# Design review: a minibinder against a DUF5666 domain-containing protein

A methionine projects from a strand of the target, a DUF5666 domain-containing protein from Pseudomonadota. With nearby valines and a leucine, it forms a nonpolar patch beside a polar loop. All structures and binding effects here are computed rather than measured, and may be mistaken.

Target sequence: MSGSSGSSGGIGFSSGASSCDSLVITTQLNSPKPAVVERIDVGDELDVRTMQVGSTTTVVAMHDGELAGGIASPDVQKLRECIADGTNYVATVIGKSDGQVTVRVSAR

Starting design, an 85-residue helical minibinder: SRKVAEIKRLLRQKKFQEAARIYREFKAEFERRMRAEAGSMSEGELALYQLILNHLTMVFERVEQGASLSDKEVEQLILQVRFLA

The predicted pose of the binder on its target:
Amino acid sequence: MSGSSGSSGGIGFSSGASSCDSLVITTQLNSPKPAVVERIDVGDELDVRTMQVGSTTTVVAMHDGELAGGIASPDVQKLRECIADGTNYVATVIGKSDGQVTVRVSAR
Amino acid sequence: SRKVAEIKRLLRQKKFQEAARIYREFKAEFERRMRAEAGSMSEGELALYQLILNHLTMVFERVEQGASLSDKEVEQLILQVRFLA
Repeated sequence: MSGSSGSSGGIGFSSGASSCDSLVITTQLNSPKPAVVERIDVGDELDVRTMQVGSTTTVVAMHDGELAGGIASPDVQKLRECIADGTNYVATVIGKSDGQVTVRVSAR
Repeated sequence: SRKVAEIKRLLRQKKFQEAARIYREFKAEFERRMRAEAGSMSEGELALYQLILNHLTMVFERVEQGASLSDKEVEQLILQVRFLA
């Protein structure tokens, strides 16, 4: 009973919440939005949330309620699972150059 | 921009048929932009844009056929339209 079996184990991961708290992803934003990007600086924390597109869950970074870009790292599957399980994430801006934005995603 | 703001306003006011009309104009503009810019985009980026565009188009077609949208659905559509903008 893997999905609802949080009661018998929830065992797709070693311990769920604790591995989610240590998850870190460094990546560039996908499709960065110029109008939002021009207003963010290195060190800013972007809110991480999901965006449902039909049956597909995508992950996006938000600055003050405005979409800054997408998060599509190879590790995003684990990130999606952890967000669904209740872990809150921020994407801290660590680099900005030529319209590209590099973020570090980590638990709040 | 102006079309995105108008779609957002109309969806939140539950004026779904009007939002669908503006979406058709937005879609035509977006498709022209993608044809002009596709050579400078990664495969993943283009696939994501196409996924979102296809979903929005399907939802607005259902709206034109009389479907209504919940508040949660409205907010997700707004986010999706802004992603394409």

At the start, the binder's fourth helix covers target Met51 with Leu79, Gln80 and Phe83, while its Gln76 and Gln80 hydrogen-bond to the backbone of target Gln52. On the third helix, Leu51, Ile52 and His55 gather around target Val53, and Glu45 and Tyr49 reach Ser31 in the target's loop.

## Trial 1: Phe83Tyr

Phe83Tyr is expected to enhance affinity greatly. The phenylalanine lies against target Ser31, Met51, Val60, Leu67 and Gly70. Tyrosine instead rests on target Lys33 and Leu67 and hydrogen-bonds to the Ser31 backbone, while binder Gly44 and Glu45 gain backbone hydrogen bonds to the same loop. A ring with a polar tip plausibly suits this border between nonpolar patch and loop. The variant becomes the incumbent, the design on which further mutations are made.

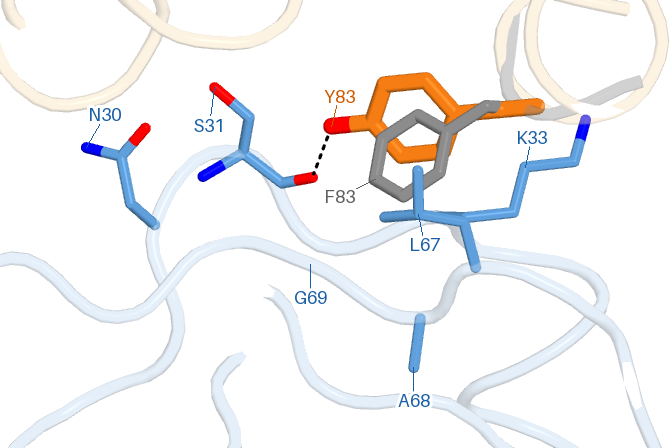
Phe83Tyr, with the old binder laid onto the new pose, the old side chain gray, the new one orange, and target residues including Asn30, Ser31, Lys33 and Leu67 blue. The close-ups each come from a single predicted structure, whose polar contacts are dashed; the text follows the consensus of the predictions, so the two can differ.

## Trial 2: Leu46Arg, Tyr49Lys and His55Asn

With Leu46Arg, Tyr49Lys and His55Asn, the design is predicted to bind more weakly. Binder Tyr49 lies against target Ser31 and Pro32 and hydrogen-bonds to their backbone, whereas lysine only grazes them. Elsewhere on the third helix, position 46 stays marginal, and Asn55 keeps the contact with target Val53 and the bond to Gly54. Losing the tyrosine seems the likeliest cause, though this trial does not isolate it. The incumbent stays.

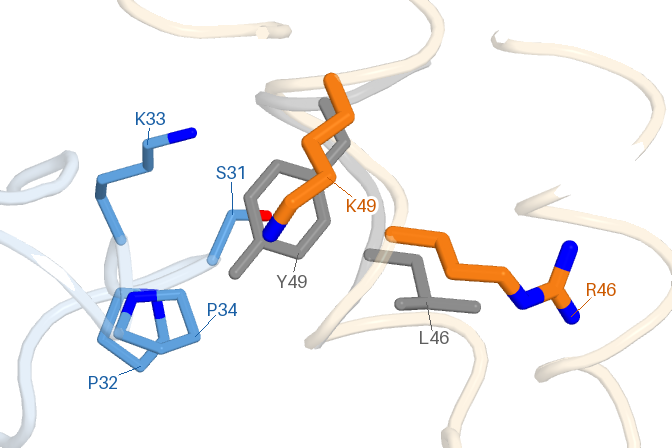
Tyr49Lys and Leu46Arg beside target Ser31, Pro32, Lys33 and Pro34.

## Trial 3: Tyr49His, His55Asn and Tyr83Phe

Combining Tyr49His, His55Asn and Tyr83Phe is expected to reduce affinity sharply. The pose shifts: binder Phe83 returns to the patch around target Met51, His49 hardly reaches target Ser31, and binder Gly44 and Glu45 lose backbone bonds to the loop. Asn55 still bonds to target Gly54. The added nonpolar contact apparently cannot make up for a looser hold on the loop, and the set is dropped.

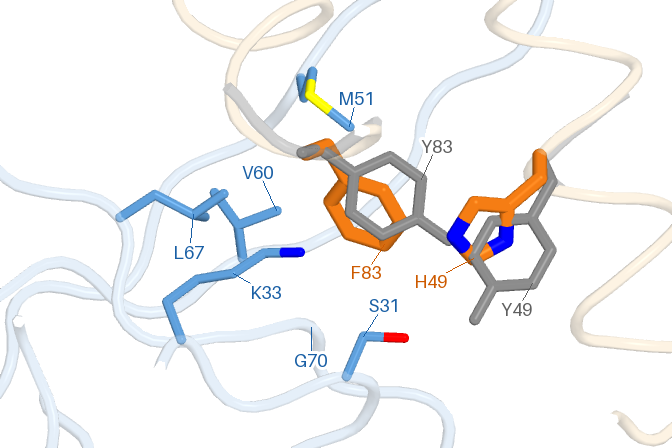
Tyr83Phe and Tyr49His, with the old binder laid onto the new pose, near target Ser31, Lys33, Met51 and Leu67.

## Trial 4: Glu25Ala

The Glu25Ala variant is predicted to bind more tightly. Neither residue at this second-helix position makes a lasting contact with the target, so the interface does not explain the gain. Alanine favors helices and might steady the fold, but that is conjecture. The mutation joins Phe83Tyr in the incumbent.

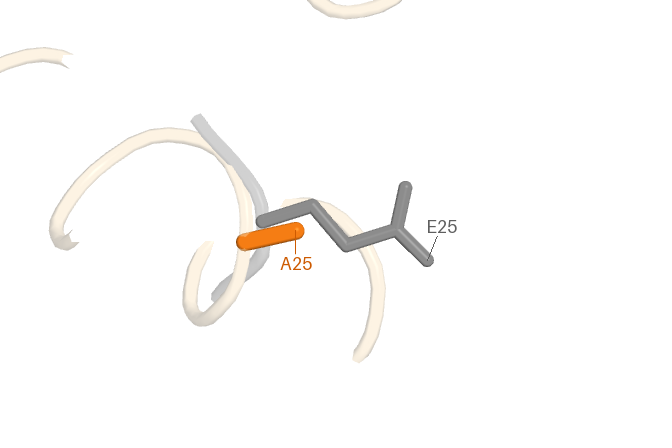
Glu25Ala, with no target residue close enough to draw.

## Trial 5: Leu79Lys

Leu79Lys is expected to reduce affinity severely. This fourth-helix leucine rests on target Met62, and with lysine no reliable bound arrangement emerges. A likely reason is the cost of drawing a charged group out of water to sit against a nonpolar methionine. The incumbent keeps its leucine.

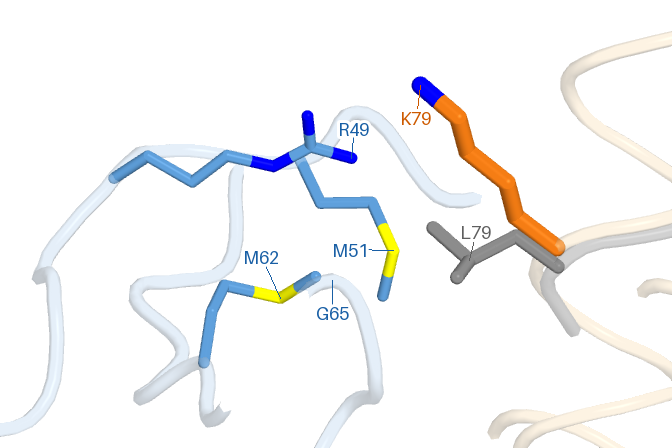
Leu79Lys, laid onto the earlier design's pose, near target Arg49, Met51, Met62 and Gly65.

## Trial 6: Tyr49Lys

With Tyr49Lys alone, the design is predicted to bind much more weakly. Lysine still touches target Ser31 but gives up the contact with Pro32 and the hydrogen bonds to both. The backbones of binder Leu46 and Leu48 also lose bonds to this loop. The rigid ring probably helps seat this stretch of helix in a way that a flexible, charged chain cannot. Tyr49 is retained.

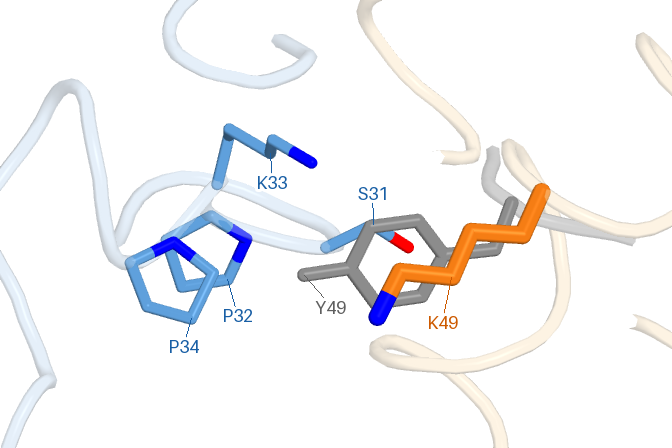
Tyr49Lys beside target Ser31, Pro32, Lys33 and Pro34.

## Trial 7: Met41Ile, Glu45Gln and Gln76His

Together, Met41Ile, Glu45Gln and Gln76His are expected to reduce affinity greatly. In the incumbent, loop residue Met41 only brushes the target, Glu45 bonds through its backbone to target Ser31, and Gln76 bonds to the backbone of target Gln52. The variant has no dependable pose, so its contacts cannot show which mutation is responsible. None is kept.

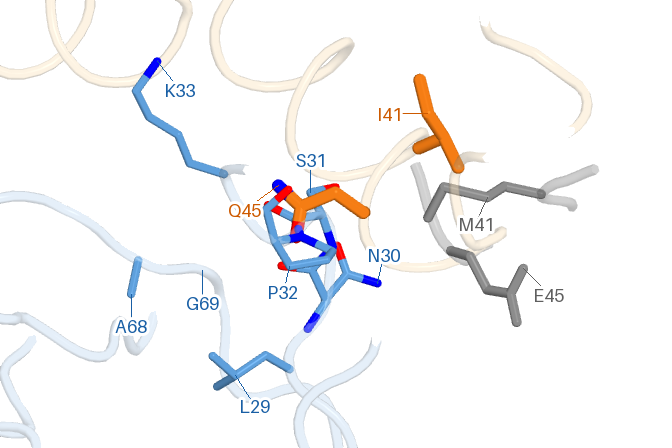
Glu45Gln and Met41Ile, laid onto the earlier design's pose, near target Asn30, Ser31, Pro32 and Lys33.

## Trial 8: Glu45Asp, Tyr49Lys and His55Asn

A variant carrying Glu45Asp, Tyr49Lys and His55Asn is predicted to bind far more weakly. Binder Asp45 keeps only part of the backbone bonding to target Ser31, Lys49 scarcely meets the loop, and Asn55 preserves the bond to target Gly54. Since Tyr49Lys alone carries a large penalty, the result says little against its companions. The incumbent stands.

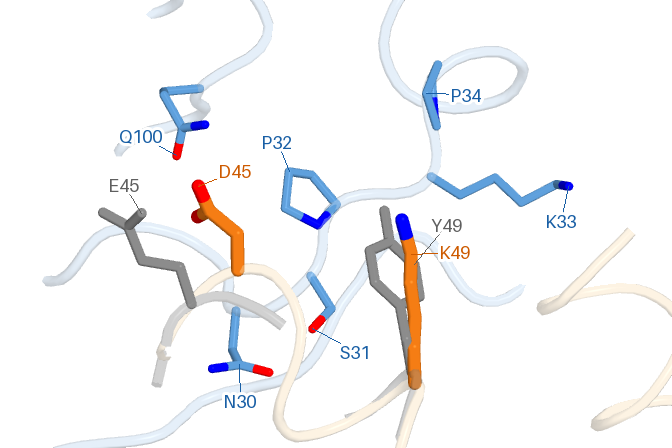
Tyr49Lys and Glu45Asp with target Asn30 through Pro34 and Gln100.

## Trial 9: Gln13Glu

Gln13Glu is expected to leave affinity about the same. This first-helix position has no persistent target contact before or after, so the new negative charge has no evident partner there. The mutation is not adopted.

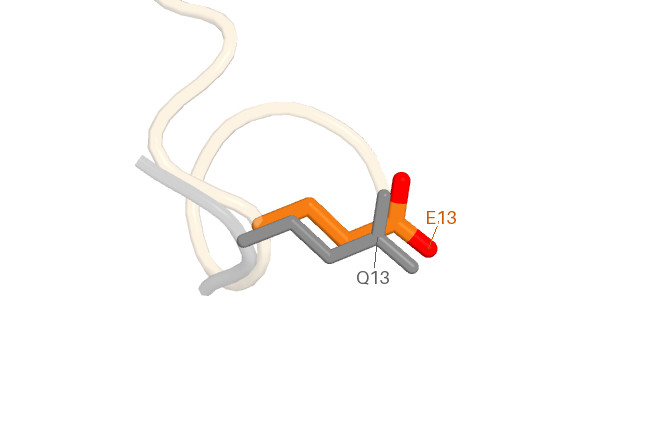
Gln13Glu, with no target residue near enough to show.

## Trial 10: Lys15Arg, Ala47Gln and Tyr83Phe

Lys15Arg, Ala47Gln and Tyr83Phe yield a design predicted to bind much more weakly. Binder position 15 stays out of contact, while position 47 loses its backbone bond to target Ser31. Phe83 settles on target Met51 and Val60 but lacks the hydroxyl that bonds to Ser31, and binder Gly44 and Glu45 again lose backbone bonds to the loop. This agrees with the preference for tyrosine in trial 1, although Ala47Gln may contribute. The incumbent is unchanged.

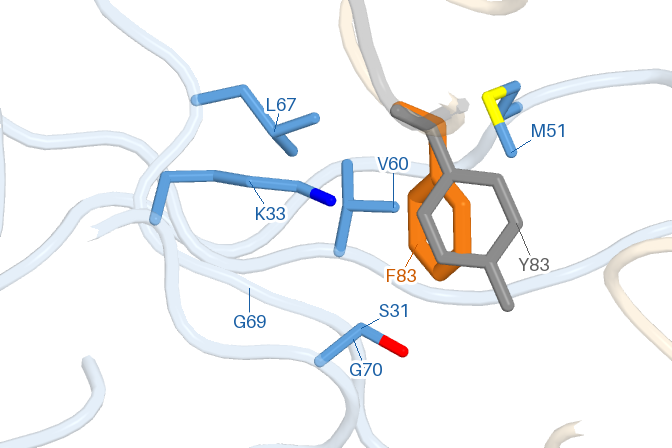
Tyr83Phe, with the old binder laid onto the new pose, among target Ser31, Lys33, Met51, Val60 and Leu67.

## Trial 11: Lys3Tyr, Glu45Asp and Arg82Met

The combination of Lys3Tyr, Glu45Asp and Arg82Met is expected to enhance affinity. On the fourth helix, Arg82 only skims target Lys33 and Glu66, whereas methionine lies against target Leu67. Binder Leu79 and Gln80 also regain contact with target Met51. Asp45 hydrogen-bonds to target Asn30 and Tyr49 to target Lys33, though several backbone bonds to that loop disappear. Binder Tyr3 stays off the interface.

Fuller coverage of the nonpolar patch is a reasonable explanation, but no single mutation can take the credit. All three enter the incumbent.

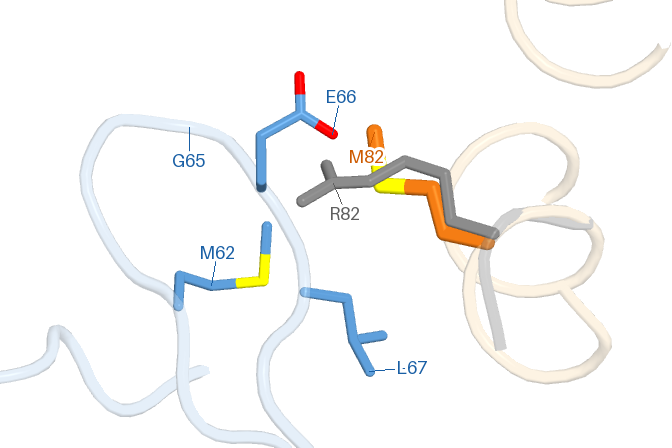
Arg82Met, with the old binder laid onto the new pose, near target Met62, Gly65, Glu66 and Leu67.

## Trial 12: Tyr23Trp

With Tyr23Trp, predicted affinity is essentially unchanged. Neither ring at this second-helix position engages the target steadily, so the larger one adds no interface. The incumbent keeps tyrosine.

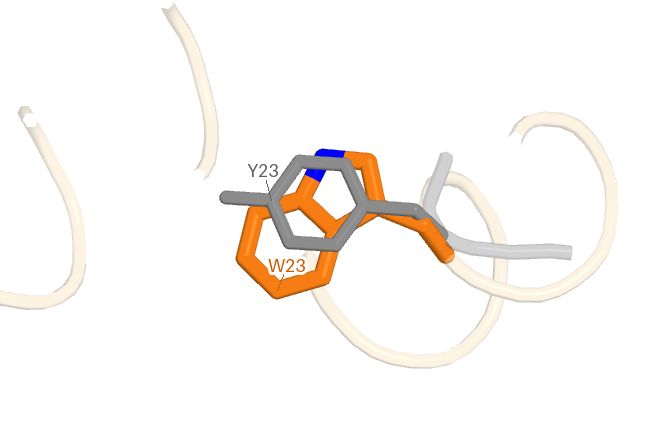
Tyr23Trp, with no target residue within drawing range.

## Trial 13: Phe26Trp

The Phe26Trp variant is predicted to bind about as tightly as the incumbent. This second-helix position also lacks lasting target contact with either residue. A salt bridge appears elsewhere, between binder Glu75 and target Arg49, without evident net benefit. The mutation is set aside.

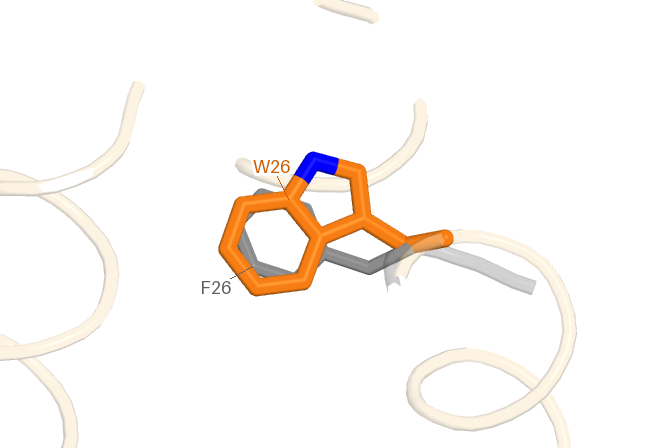
Phe26Trp, with no target residue close enough to appear.

## Trial 14: Glu43Pro

Little change in affinity is expected from Glu43Pro. Neither residue holds a contact with the target. Proline often disrupts helices, but this position lies near the start of the third helix, where it is generally easier to accommodate. The incumbent retains glutamate.

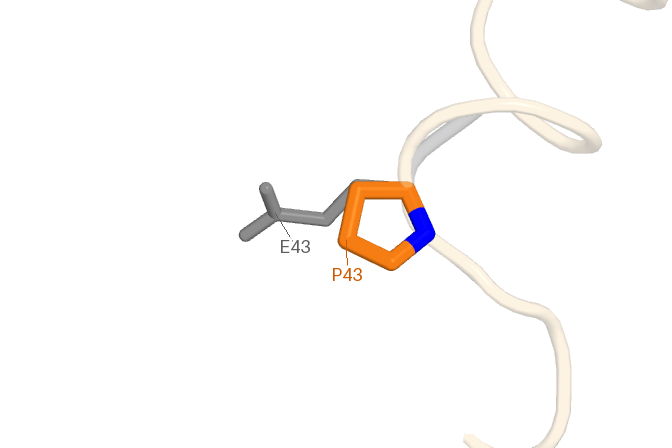
Glu43Pro, with the target too distant to draw.

## Trial 15: Leu79Tyr, Tyr83Glu and Leu84Phe

Introducing Leu79Tyr, Tyr83Glu and Leu84Phe is expected to reduce affinity drastically. In the incumbent, Leu79 lies against target Arg49, Met51 and Met62, Tyr83 covers target Ser31, Met51, Val60, Leu67 and Gly70, and Leu84 just reaches target Lys33. No trustworthy pose emerges for the variant. Placing a carboxylate on this largely nonpolar surface is probably costly, and a ring at binder position 79 may crowd it, but the effects cannot be separated. All three are discarded.

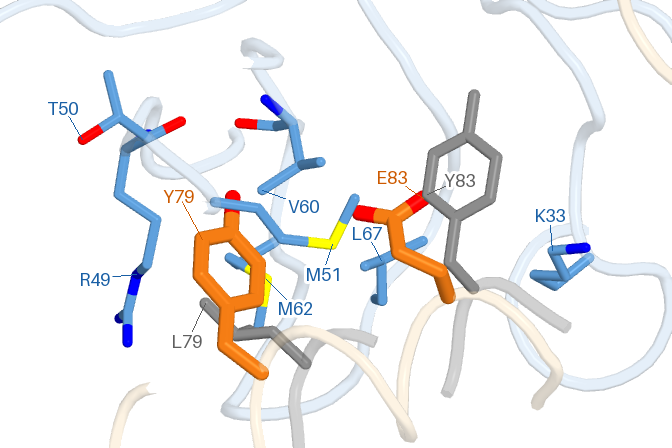
Tyr83Glu and Leu79Tyr, laid onto the earlier design's pose, near target Lys33, Arg49, Met51, Val60, Met62 and Leu67.

## Trial 16: Glu6Ala

Glu6Ala leaves predicted affinity roughly where it is. This first-helix position has no stable target contact in either form. Set beside Glu25Ala, it shows that replacing a glutamate with alanine away from the interface does not always help. The incumbent stays.

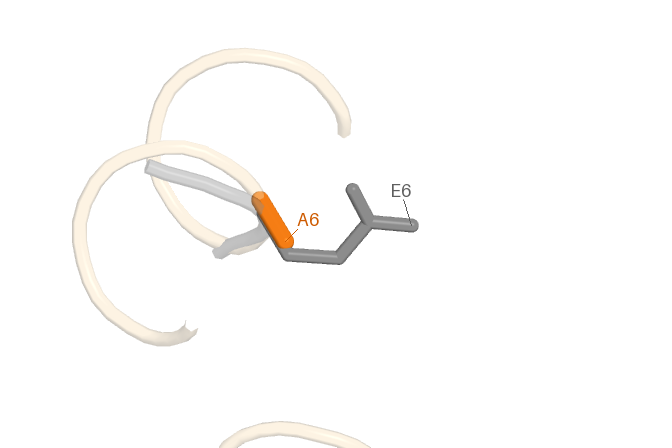
Glu6Ala, with no target residue near enough to include.

## Trial 17: Gln80Asn

Gln80Asn is expected to have no appreciable effect on affinity. The shorter amide on the fourth helix keeps the hydrogen bond to the backbone of target Gln52 but loses contact with Met51 and Val53, while binder His55 gains contact with target Gly54. The hydrogen bond may matter more here than the packing, or the changes may offset each other. Glutamine is retained.

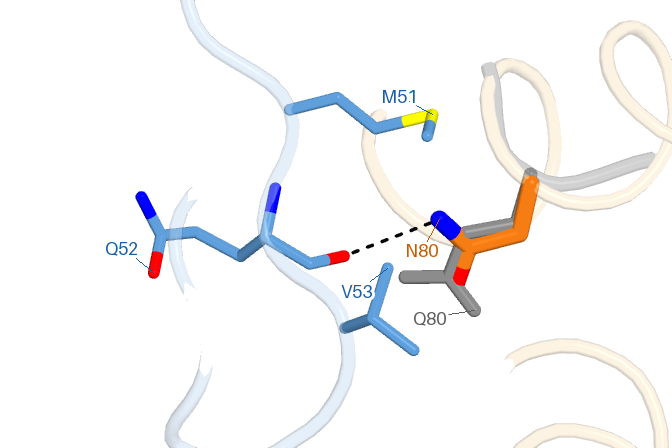
Gln80Asn beside target Met51, Gln52 and Val53.

## The design with Lys3Tyr, Glu25Ala, Glu45Asp, Arg82Met and Phe83Tyr

The best design overall is the incumbent from trial 11. It is predicted to bind far more tightly than the starting design, and its interface is modelled with confidence.

Final sequence: SRYVAEIKRLLRQKKFQEAARIYRAFKAEFERRMRAEAGSMSEGDLALYQLILNHLTMVFERVEQGASLSDKEVEQLILQVMYLA

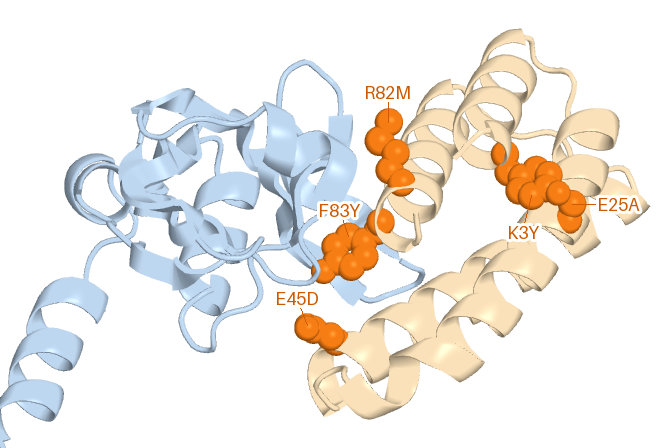
The whole final complex, with the target pale blue, the binder pale orange, and side chains that differ from the start as orange spheres.

## What this target wants from a binder

The predictions favor uncharged, largely nonpolar side chains over target Met51, Val60, Met62 and Leu67, supplied by binder Leu79, Met82 and Tyr83. Single mutations support leucine over lysine at 79 and tyrosine over phenylalanine at 83, while Met82 has support only in combination. Tyr83's hydrogen bond to target Ser31 is absent from the final model, so that bond may not be the whole reason for its advantage.

At the target's Asn30 to Lys33 loop, the favored binder has tyrosine at 49, offering both a ring and hydrogen bonding, and accommodates aspartate at 45. Binder Leu51, Ile52 and His55 cover target Val53, though none is tested alone. Amides at binder positions 76 and 80 bond to the backbone of target Gln52, with glutamine or asparagine serving at 80. The final model also has an untested salt bridge from binder Lys8 to target Glu66.

The predictions argue against lysine at binder positions 49 and 79 and, less directly, glutamate at 83. Single mutations away from the interface mostly leave expected affinity unchanged, with Glu25Ala the unexplained exception.